# Mutations in a minibinder against a DUF86 protein

The target is a bacterial DUF86 domain-containing protein. Its binding site is mostly helical, with a methionine-rich stretch flanked by charged residues and neighboring loops.

Target sequence: MKKKAADILEHIRHYCIDVQETLERFGKDKAVFETDKDFRNSVCMSLFQLGELTGHLPEDFRGATKATIYWPAIKGMRNLFAHNYGAIDIDRVWETALEDIPRLLEFCNKTIEMHRMMEQEAVQPEPDRGALKVNN

The binder has 68 residues and faces the site with two helices joined by a loop.

Starting binder sequence: SKVELAIQEAIEKIIILPILLIYAIMNEDGGNMTTEQIKKKVEKVKQLIKLVLNNLVDKIEEIEEEEQ

Here is the predicted structure of the unmutated complex.
């Protein structure tokens, strides 16, 4: 994976975490989301950044991973800001935050983990663990 | 079930590895990896798949113990 794509995935992961932490802080409650502008503004800012970052991912990377991540939903968050000056599509933002962002976070975690392990030269079992596996 | 979710999680990790391998072959060193470099990366992917599967077996055993 090119360093640029890996760097972008790290930033995507951080914004996904920000969304998850915001959701937990406010109780994952849609009624609160509809009335509390601090909750909405935090989530919307994170989703806008995720839309921007998705646009910077190489197209061949997005194509190769499209079975796992529906990238248009995330990329489209950038456009919500452009079309909703003070009148945000609350339902669409909520659905993305609750449905797409957890999947994107898990994808980023798995992909970054696997990429790091592929880049490491020493994936060797520790003697104690190797002994336990051999005793099958 | 919890076992089915654990299997799905392992599958998702395993599927990513060939994708990353193909992406590395096409993009690293300007797309000019030597045969020896490719073999080394393939061997690394094999080791990682084995690790993911070993962890899955451990997870299934934990789930079975909890459901007893």
């Amino acid at each position: 994976m090119k360093k640029k794509a890996a760097d972008i995935l790290e930033h995507i992961r951080h914004y996904c975490i920000d969304v998850q932490e915001t959701l937990e802080r406010f109780g994952k409650d849609k009624a609160v989301f509809e009335t509390d502008k601090d909750f909405r503004n935090s989530v919307c800012m994170s989703l806008f950044q995720l839309g921007e970052l998705t646009g910077h991912l190489p197209e061949d990377f997005r194509g190769a991973t499209k079975a796992t991540i529906y990238w248009p939903a995330i990329k489209g968050m950038r456009n919500l800001f452009a079309h909703n000056y003070g009148a945000i599509d609350i339902d669409r933002v909520w659905e993305t935050a609750l449905e797409d962002i957890p999947r994107l976070l898990e994808f980023c975690n798995k992909t970054i983990e696997m990429h790091r392990m592929m880049e490491q030269e020493a994936v060797q079992p520790e003697p104690d663990r190797g002994a336990l596996k051999v005793n099958n | 079930s919890k076992v089915e979710l654990a299997i799905q999680e392992a599958i998702e990790k395993i599927i990513i590895l060939p994708i990353l391998l193909i992406y590395a072959i096409m993009n690293e060193d300007g797309g000019n990896m030597t045969t020896e470099q490719i073999k080394k990366k393939v061997e690394k992917v094999k080791q990682l798949i084995k690790l993911v599967l070993n962890n899955l077996v451990d997870k299934i055993e934990e789930i079975e113990e909890e459901e007893q």

All structures and binding effects here come from computation, and experiments would be needed to confirm them. Each mutant is built from and compared with the parent sequence, meaning the best design so far. Mutations always refer to the binder.

## 1. I19N and Y23H

Are I19N and Y23H together predicted to strengthen or weaken the complex?

Result: They weaken it. In the parent's first helix, Tyr23 rests against target Met1, Lys2, Asp60 and Phe61, while Ile19 grazes target Ala64 and Thr65. The mutant cannot be placed reliably. Lost nonpolar surface may be the cause, but neither mutation can be blamed alone.

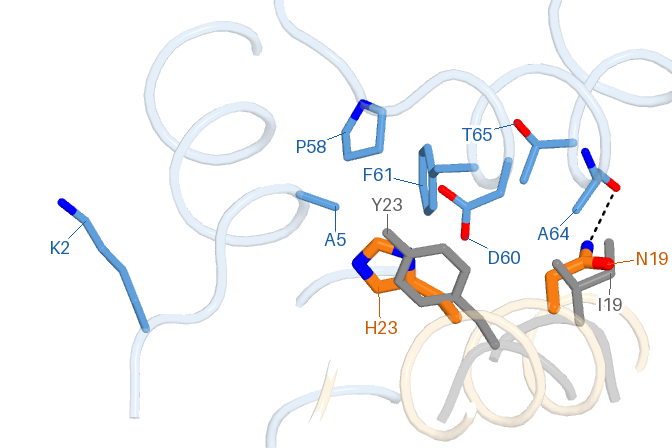
I19N and Y23H, with old side chains in gray, new ones in orange, and target residues including Asp60, Phe61 and Ala64 in blue. Only one of the repeated predictions is pictured each time, with dashes for its possible hydrogen bonds; the text counts only contacts that most of the models share.

## 2. E28A

What is the predicted effect of E28A on binding?

Result: Neutral. Binder loop residue Glu28 lies near the like charge of target Glu119, and alanine makes no lasting contact. Neither removing that charge nor a new contact between binder Gln47 and target Val123 brings a net gain, so the parent stays.

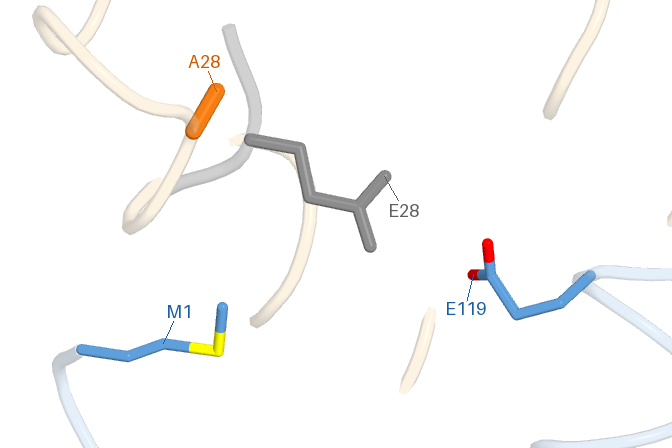
E28A with target Met1 and Glu119.

## 3. L48Q

Does L48Q lose or gain predicted affinity relative to the parent sequence?

Result: It loses a great deal. Leu48, in the binder's second helix, lies against target Met117 and Met118. The mutant has no dependable modelled position, plausibly because a polar amide suits these greasy side chains poorly.

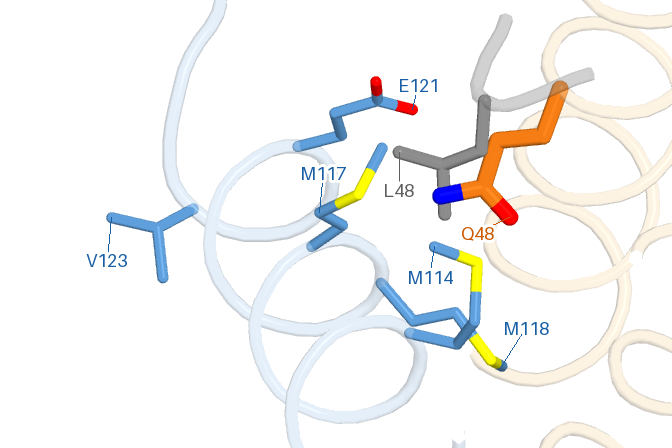
L48Q with target Met114, Met117 and Met118.

## 4. K40N

Is K40N expected to strengthen or weaken the complex?

Result: It does neither. Neither lysine nor asparagine at this second-helix position holds a contact with the target. The binder shifts and trades some first-helix contacts for others, and the mutation is not kept.

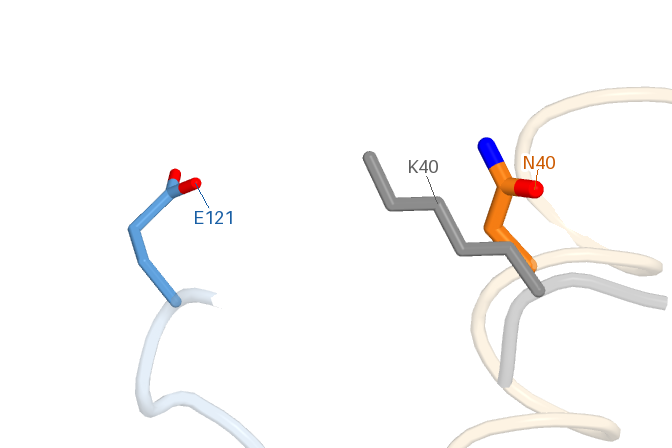
K40N with target Glu121.

## 5. K13F

What is the computed effect of K13F on binding?

Result: Strongly negative. Lys13, in the first helix, lies along target Lys110 and Met114 and forms a salt bridge with target Glu113. The mutant's placement is uncertain. Phenylalanine cannot make that bridge, and its rigid ring may fit poorly where a flexible chain lies.

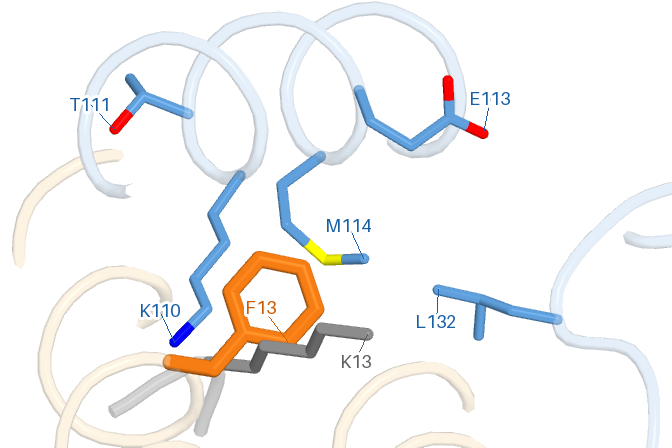
K13F with target Lys110, Glu113 and Met114.

## 6. L17F and N54Q

Does the mutant with L17F and N54Q lose or gain predicted affinity?

Result: It loses heavily. First-helix Leu17 nestles against target Met114 and Met118, whereas second-helix Asn54 has no stable partner. No reliable complex emerges. Crowding by the larger ring is a reasonable suspicion, though this pair does not isolate it.

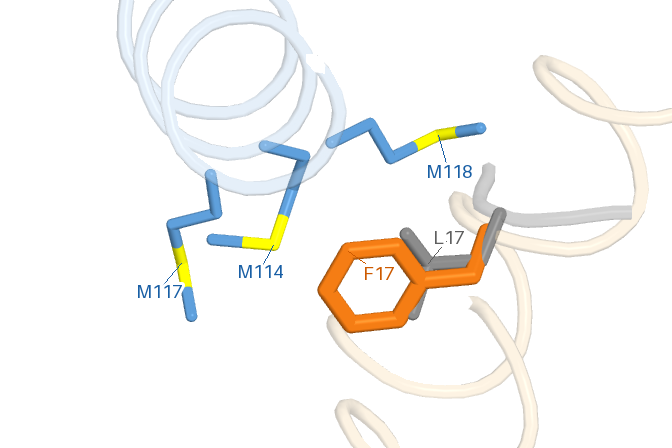
L17F with target Met114, Met117 and Met118.

## 7. L17F and E28I

Do L17F and E28I strengthen or weaken the modelled complex?

Result: They weaken it greatly. E28I removes a loop charge near target Glu119, and L17F again alters the contact with target Met114 and Met118. The binding arrangement is unresolved. Since E28A is tolerated and both L17F pairs fare badly, phenylalanine is the likelier cause.

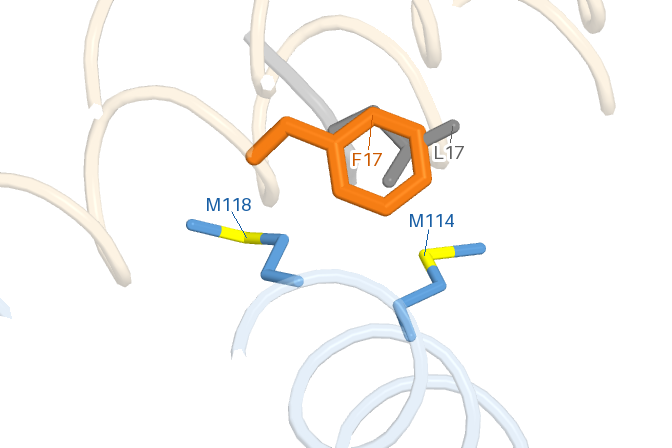
L17F with target Met114 and Met118.

## 8. L21Y

What effect is L21Y predicted to have on binding?

Result: Strongly negative. First-helix Leu21 only brushes target Met118, so its contacts alone do not explain the loss. The mutant cannot be positioned with confidence; tyrosine may be too bulky here or may disturb the binder's own packing.

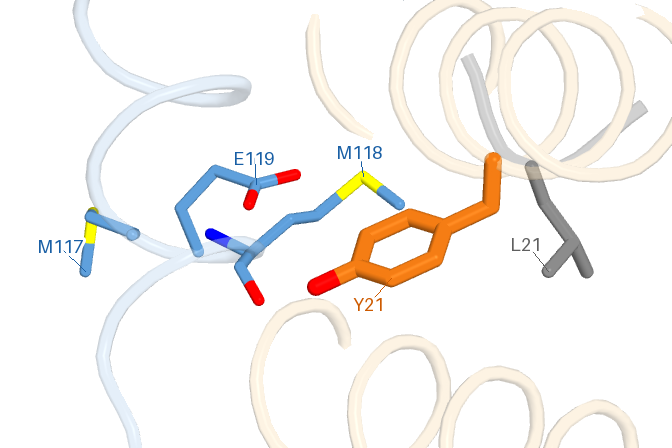
L21Y laid onto the parent's pose, with target Met117, Met118 and Glu119.

## 9. L17I

Is L17I expected to lose or gain affinity against the parent sequence?

Result: It loses a great deal. Binder Leu17 meets target Met114 and Met118, but the isoleucine mutant finds no convincing fit. Isoleucine is equally large and also nonpolar, yet branches nearer the backbone, suggesting that this position depends on shape.

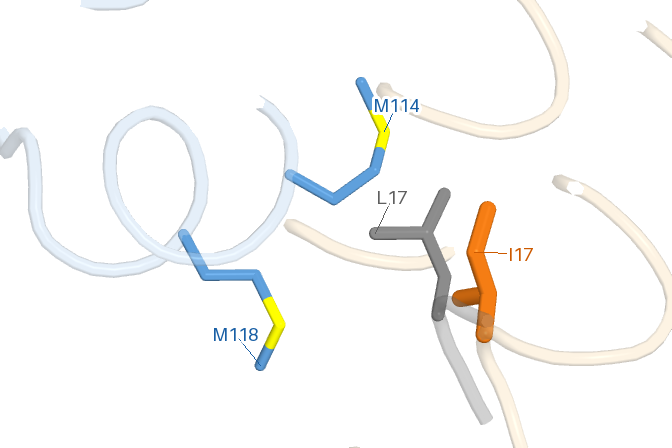
L17I laid onto the parent's pose, with target Met114 and Met118.

## 10. V45E

Does V45E strengthen or weaken the predicted complex?

Result: It weakens it sharply. Second-helix Val45 sits against target Met118, and the mutant's position is uncertain. Burying a carboxylate beside methionine probably strips it of water without offering a compensating charge.

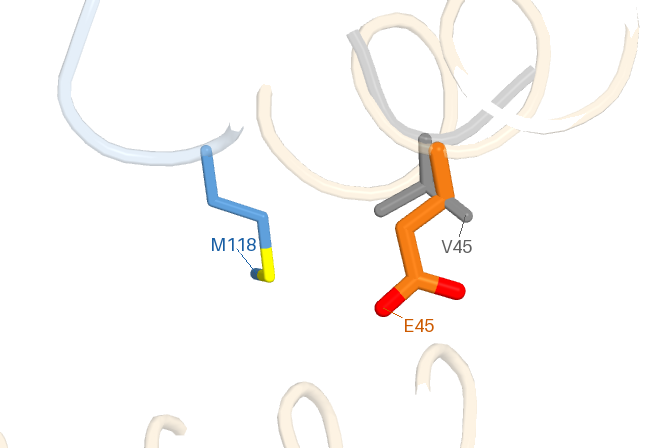
V45E with target Met118.

## 11. I19A and D58E

How do I19A and D58E affect computed binding?

Result: Neutral. First-helix Ala19 settles against target Ala64 and Thr65, which Ile19 only skims, while binder Ile16 loses contact with target Met114. Second-helix position 58 has no steady partner with either acid. The small changes may offset each other, and the pair is not kept.

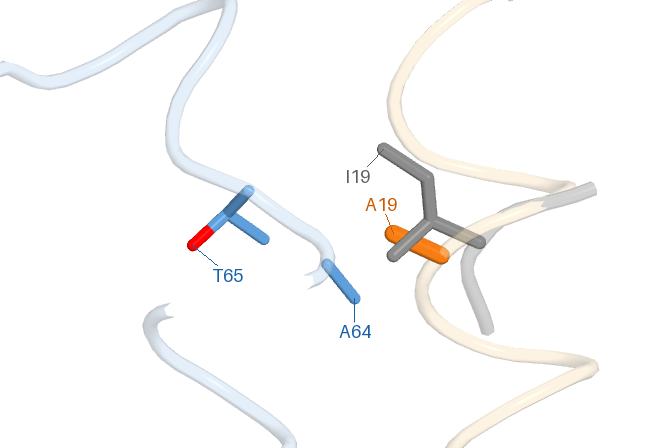
I19A with target Ala64 and Thr65.

## 12. E12H

Does E12H lose or gain predicted affinity?

Result: It loses affinity. First-helix Glu12 lies against target Lys110 and forms a salt bridge with it. The mutant yields no trustworthy arrangement, but a mostly uncharged histidine is unlikely to replace that attraction.

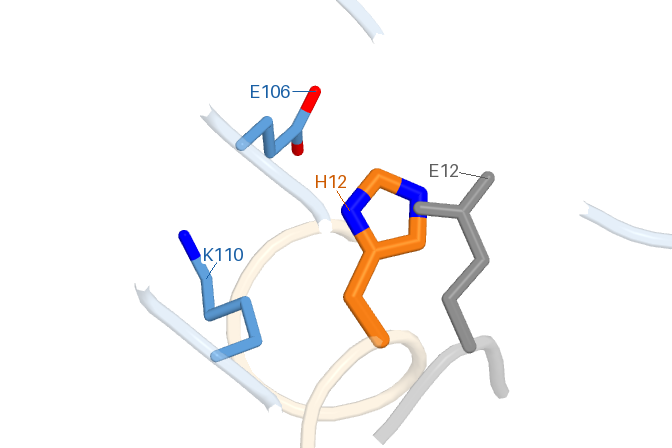
E12H with target Glu106 and Lys110.

## 13. N27Y and K40E

Are N27Y and K40E predicted to strengthen or weaken the complex?

Result: They do neither. At the end of the first helix, Asn27 contacts target Lys2, while Tyr27 only grazes target Lys2 and Asp60. Binder position 40 still has no lasting contact. Small packing changes elsewhere bring no net benefit, so the starting design remains the parent.

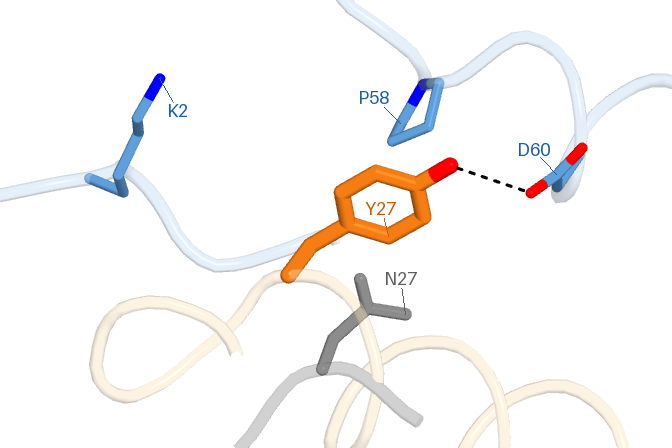
N27Y with target Lys2, Pro58 and Asp60.

## 14. E9D

What is the predicted effect of E9D on binding?

Result: Positive. First-helix Glu9 leans on target Lys110 and forms a salt bridge with it, but also approaches target Glu106. The shorter Asp9 keeps the bridge while giving up the packing and the close like charge, so reduced repulsion probably explains the gain. This mutant becomes the parent sequence.

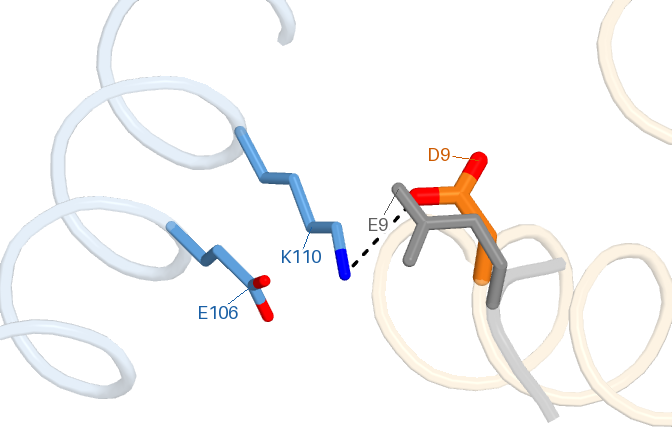
E9D with target Glu106 and Lys110.

## 15. M26K and N27Y

Does adding M26K and N27Y lose or gain predicted affinity?

Result: It gains affinity. At the end of the first helix, Met26 scarcely reaches target Asp60, whereas Lys26 forms a salt bridge with it. Binder position 27 exchanges its contact with target Lys2 for a tyrosine hydrogen bond to the same Asp60.

These bonds appear to outweigh losses elsewhere, including the bridge from binder Lys13 to target Glu113. Neither mutation is tested alone, and both join E9D in the parent sequence.

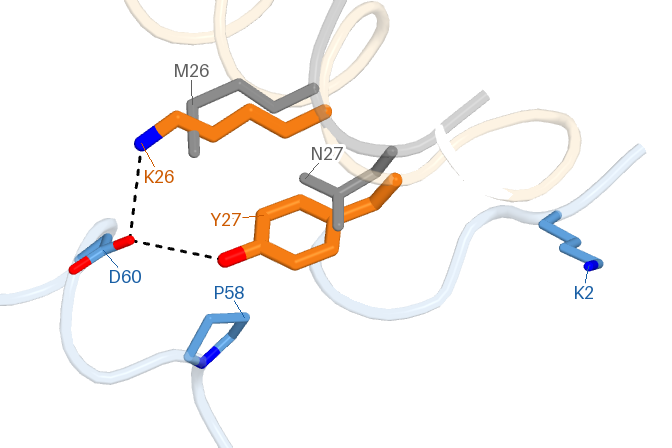
M26K and N27Y with target Lys2, Pro58 and Asp60.

## 16. L20T

Does L20T strengthen or weaken the modelled complex?

Result: It weakens it greatly. First-helix Leu20 spans target Thr111, Met114, His115 and Met118, while Thr20 reaches only His115 and Met118. The smaller, more polar side chain probably leaves the center of the interface underfilled. Binder Asp9 also comes close to the like charge of target Glu106.

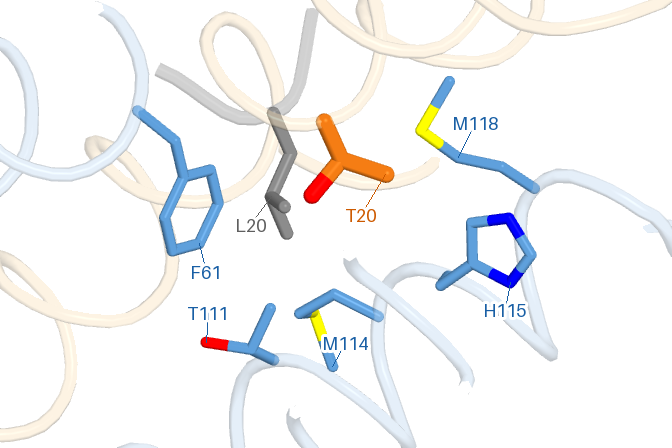
L20T with target Thr111, Met114, His115 and Met118.

## 17. E12Y

What is the expected effect of E12Y on binding?

Result: Strongly negative. In the current parent, Glu12 forms salt bridges with target Arg103 and Lys110, despite nearby target Glu106. Tyrosine touches target Thr68, Glu106 and Lys110 but loses the bridges, and binder Asp9 again nears Glu106. Together with E12H, this suggests that a ring cannot substitute for negative charge here.

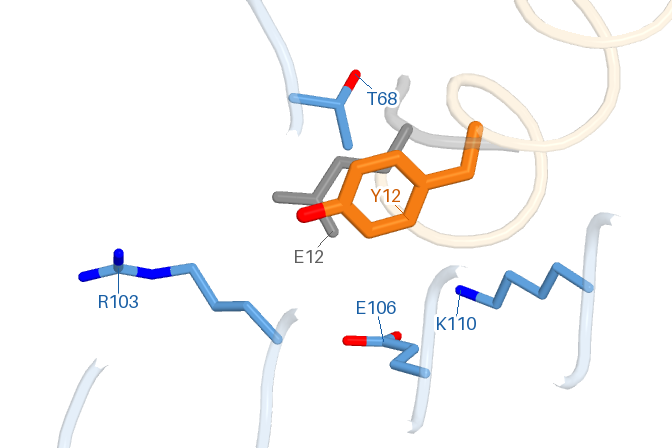
E12Y with target Thr68, Arg103, Glu106 and Lys110.

## 18. I19A

Does I19A alone lose or gain predicted affinity relative to the parent sequence?

Result: It gains affinity. In this parent, Ile19 contacts target Phe61, Ala64 and Thr65, and alanine retains only Phe61. However, binder Ile16 gains contact with target Lys110, binder Tyr23 with target Lys4, and binder Tyr27 with target Pro58.

A smaller side chain may let the first helix seat better. The earlier neutral result involves both D58E and a different parent, so the benefit seems to depend on context. I19A is kept.

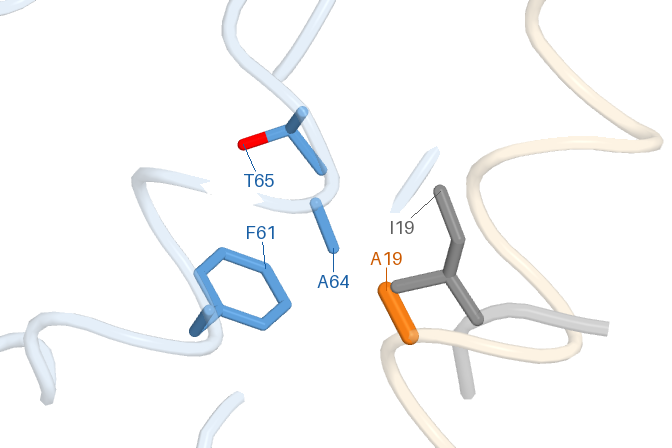
I19A with target Phe61, Ala64 and Thr65.

## What this target wants from a binder

The best design carries E9D, I19A, M26K and N27Y. It is predicted to bind far better than the start, with a confidently modelled interface.

Final binder sequence: SKVELAIQDAIEKIIILPALLIYAIKYEDGGNMTTEQIKKKVEKVKQLIKLVLNNLVDKIEEIEEEEQ

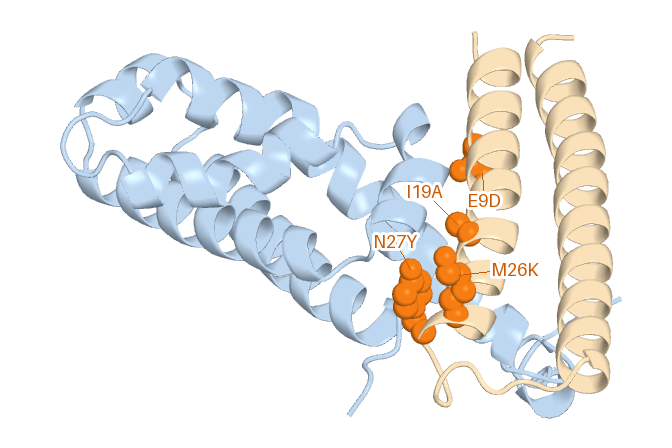
The whole final complex, with the target in pale blue, the binder in pale orange and the side chains that differ from the start as orange spheres.

The predictions favor an aliphatic center, with binder Ile16, Leu17, Leu20, Val45 and Leu48 covering the patch around target Met114, Met117 and Met118. Leucine is preferred at binder positions 17, 20, 21 and 48. Polar or charged replacements at 20, 45 and 48, aromatic rings at 17 and 21, and even isoleucine at 17 are best avoided.

Around that center, the predictions favor matched charges. Binder Asp9 and Glu12 pair with target Lys110, and Glu12 also reaches target Arg103. Binder Lys13 is preferred over phenylalanine, and rings at position 12 fare poorly. At the other end of the helix, binder Lys26 and Tyr27 together suit target Asp60, while Tyr23 and, in this setting, a small Ala19 cover target Phe61. Binder positions 28, 40 and 58 appear more tolerant, with no predicted gain from the mutants that alter them.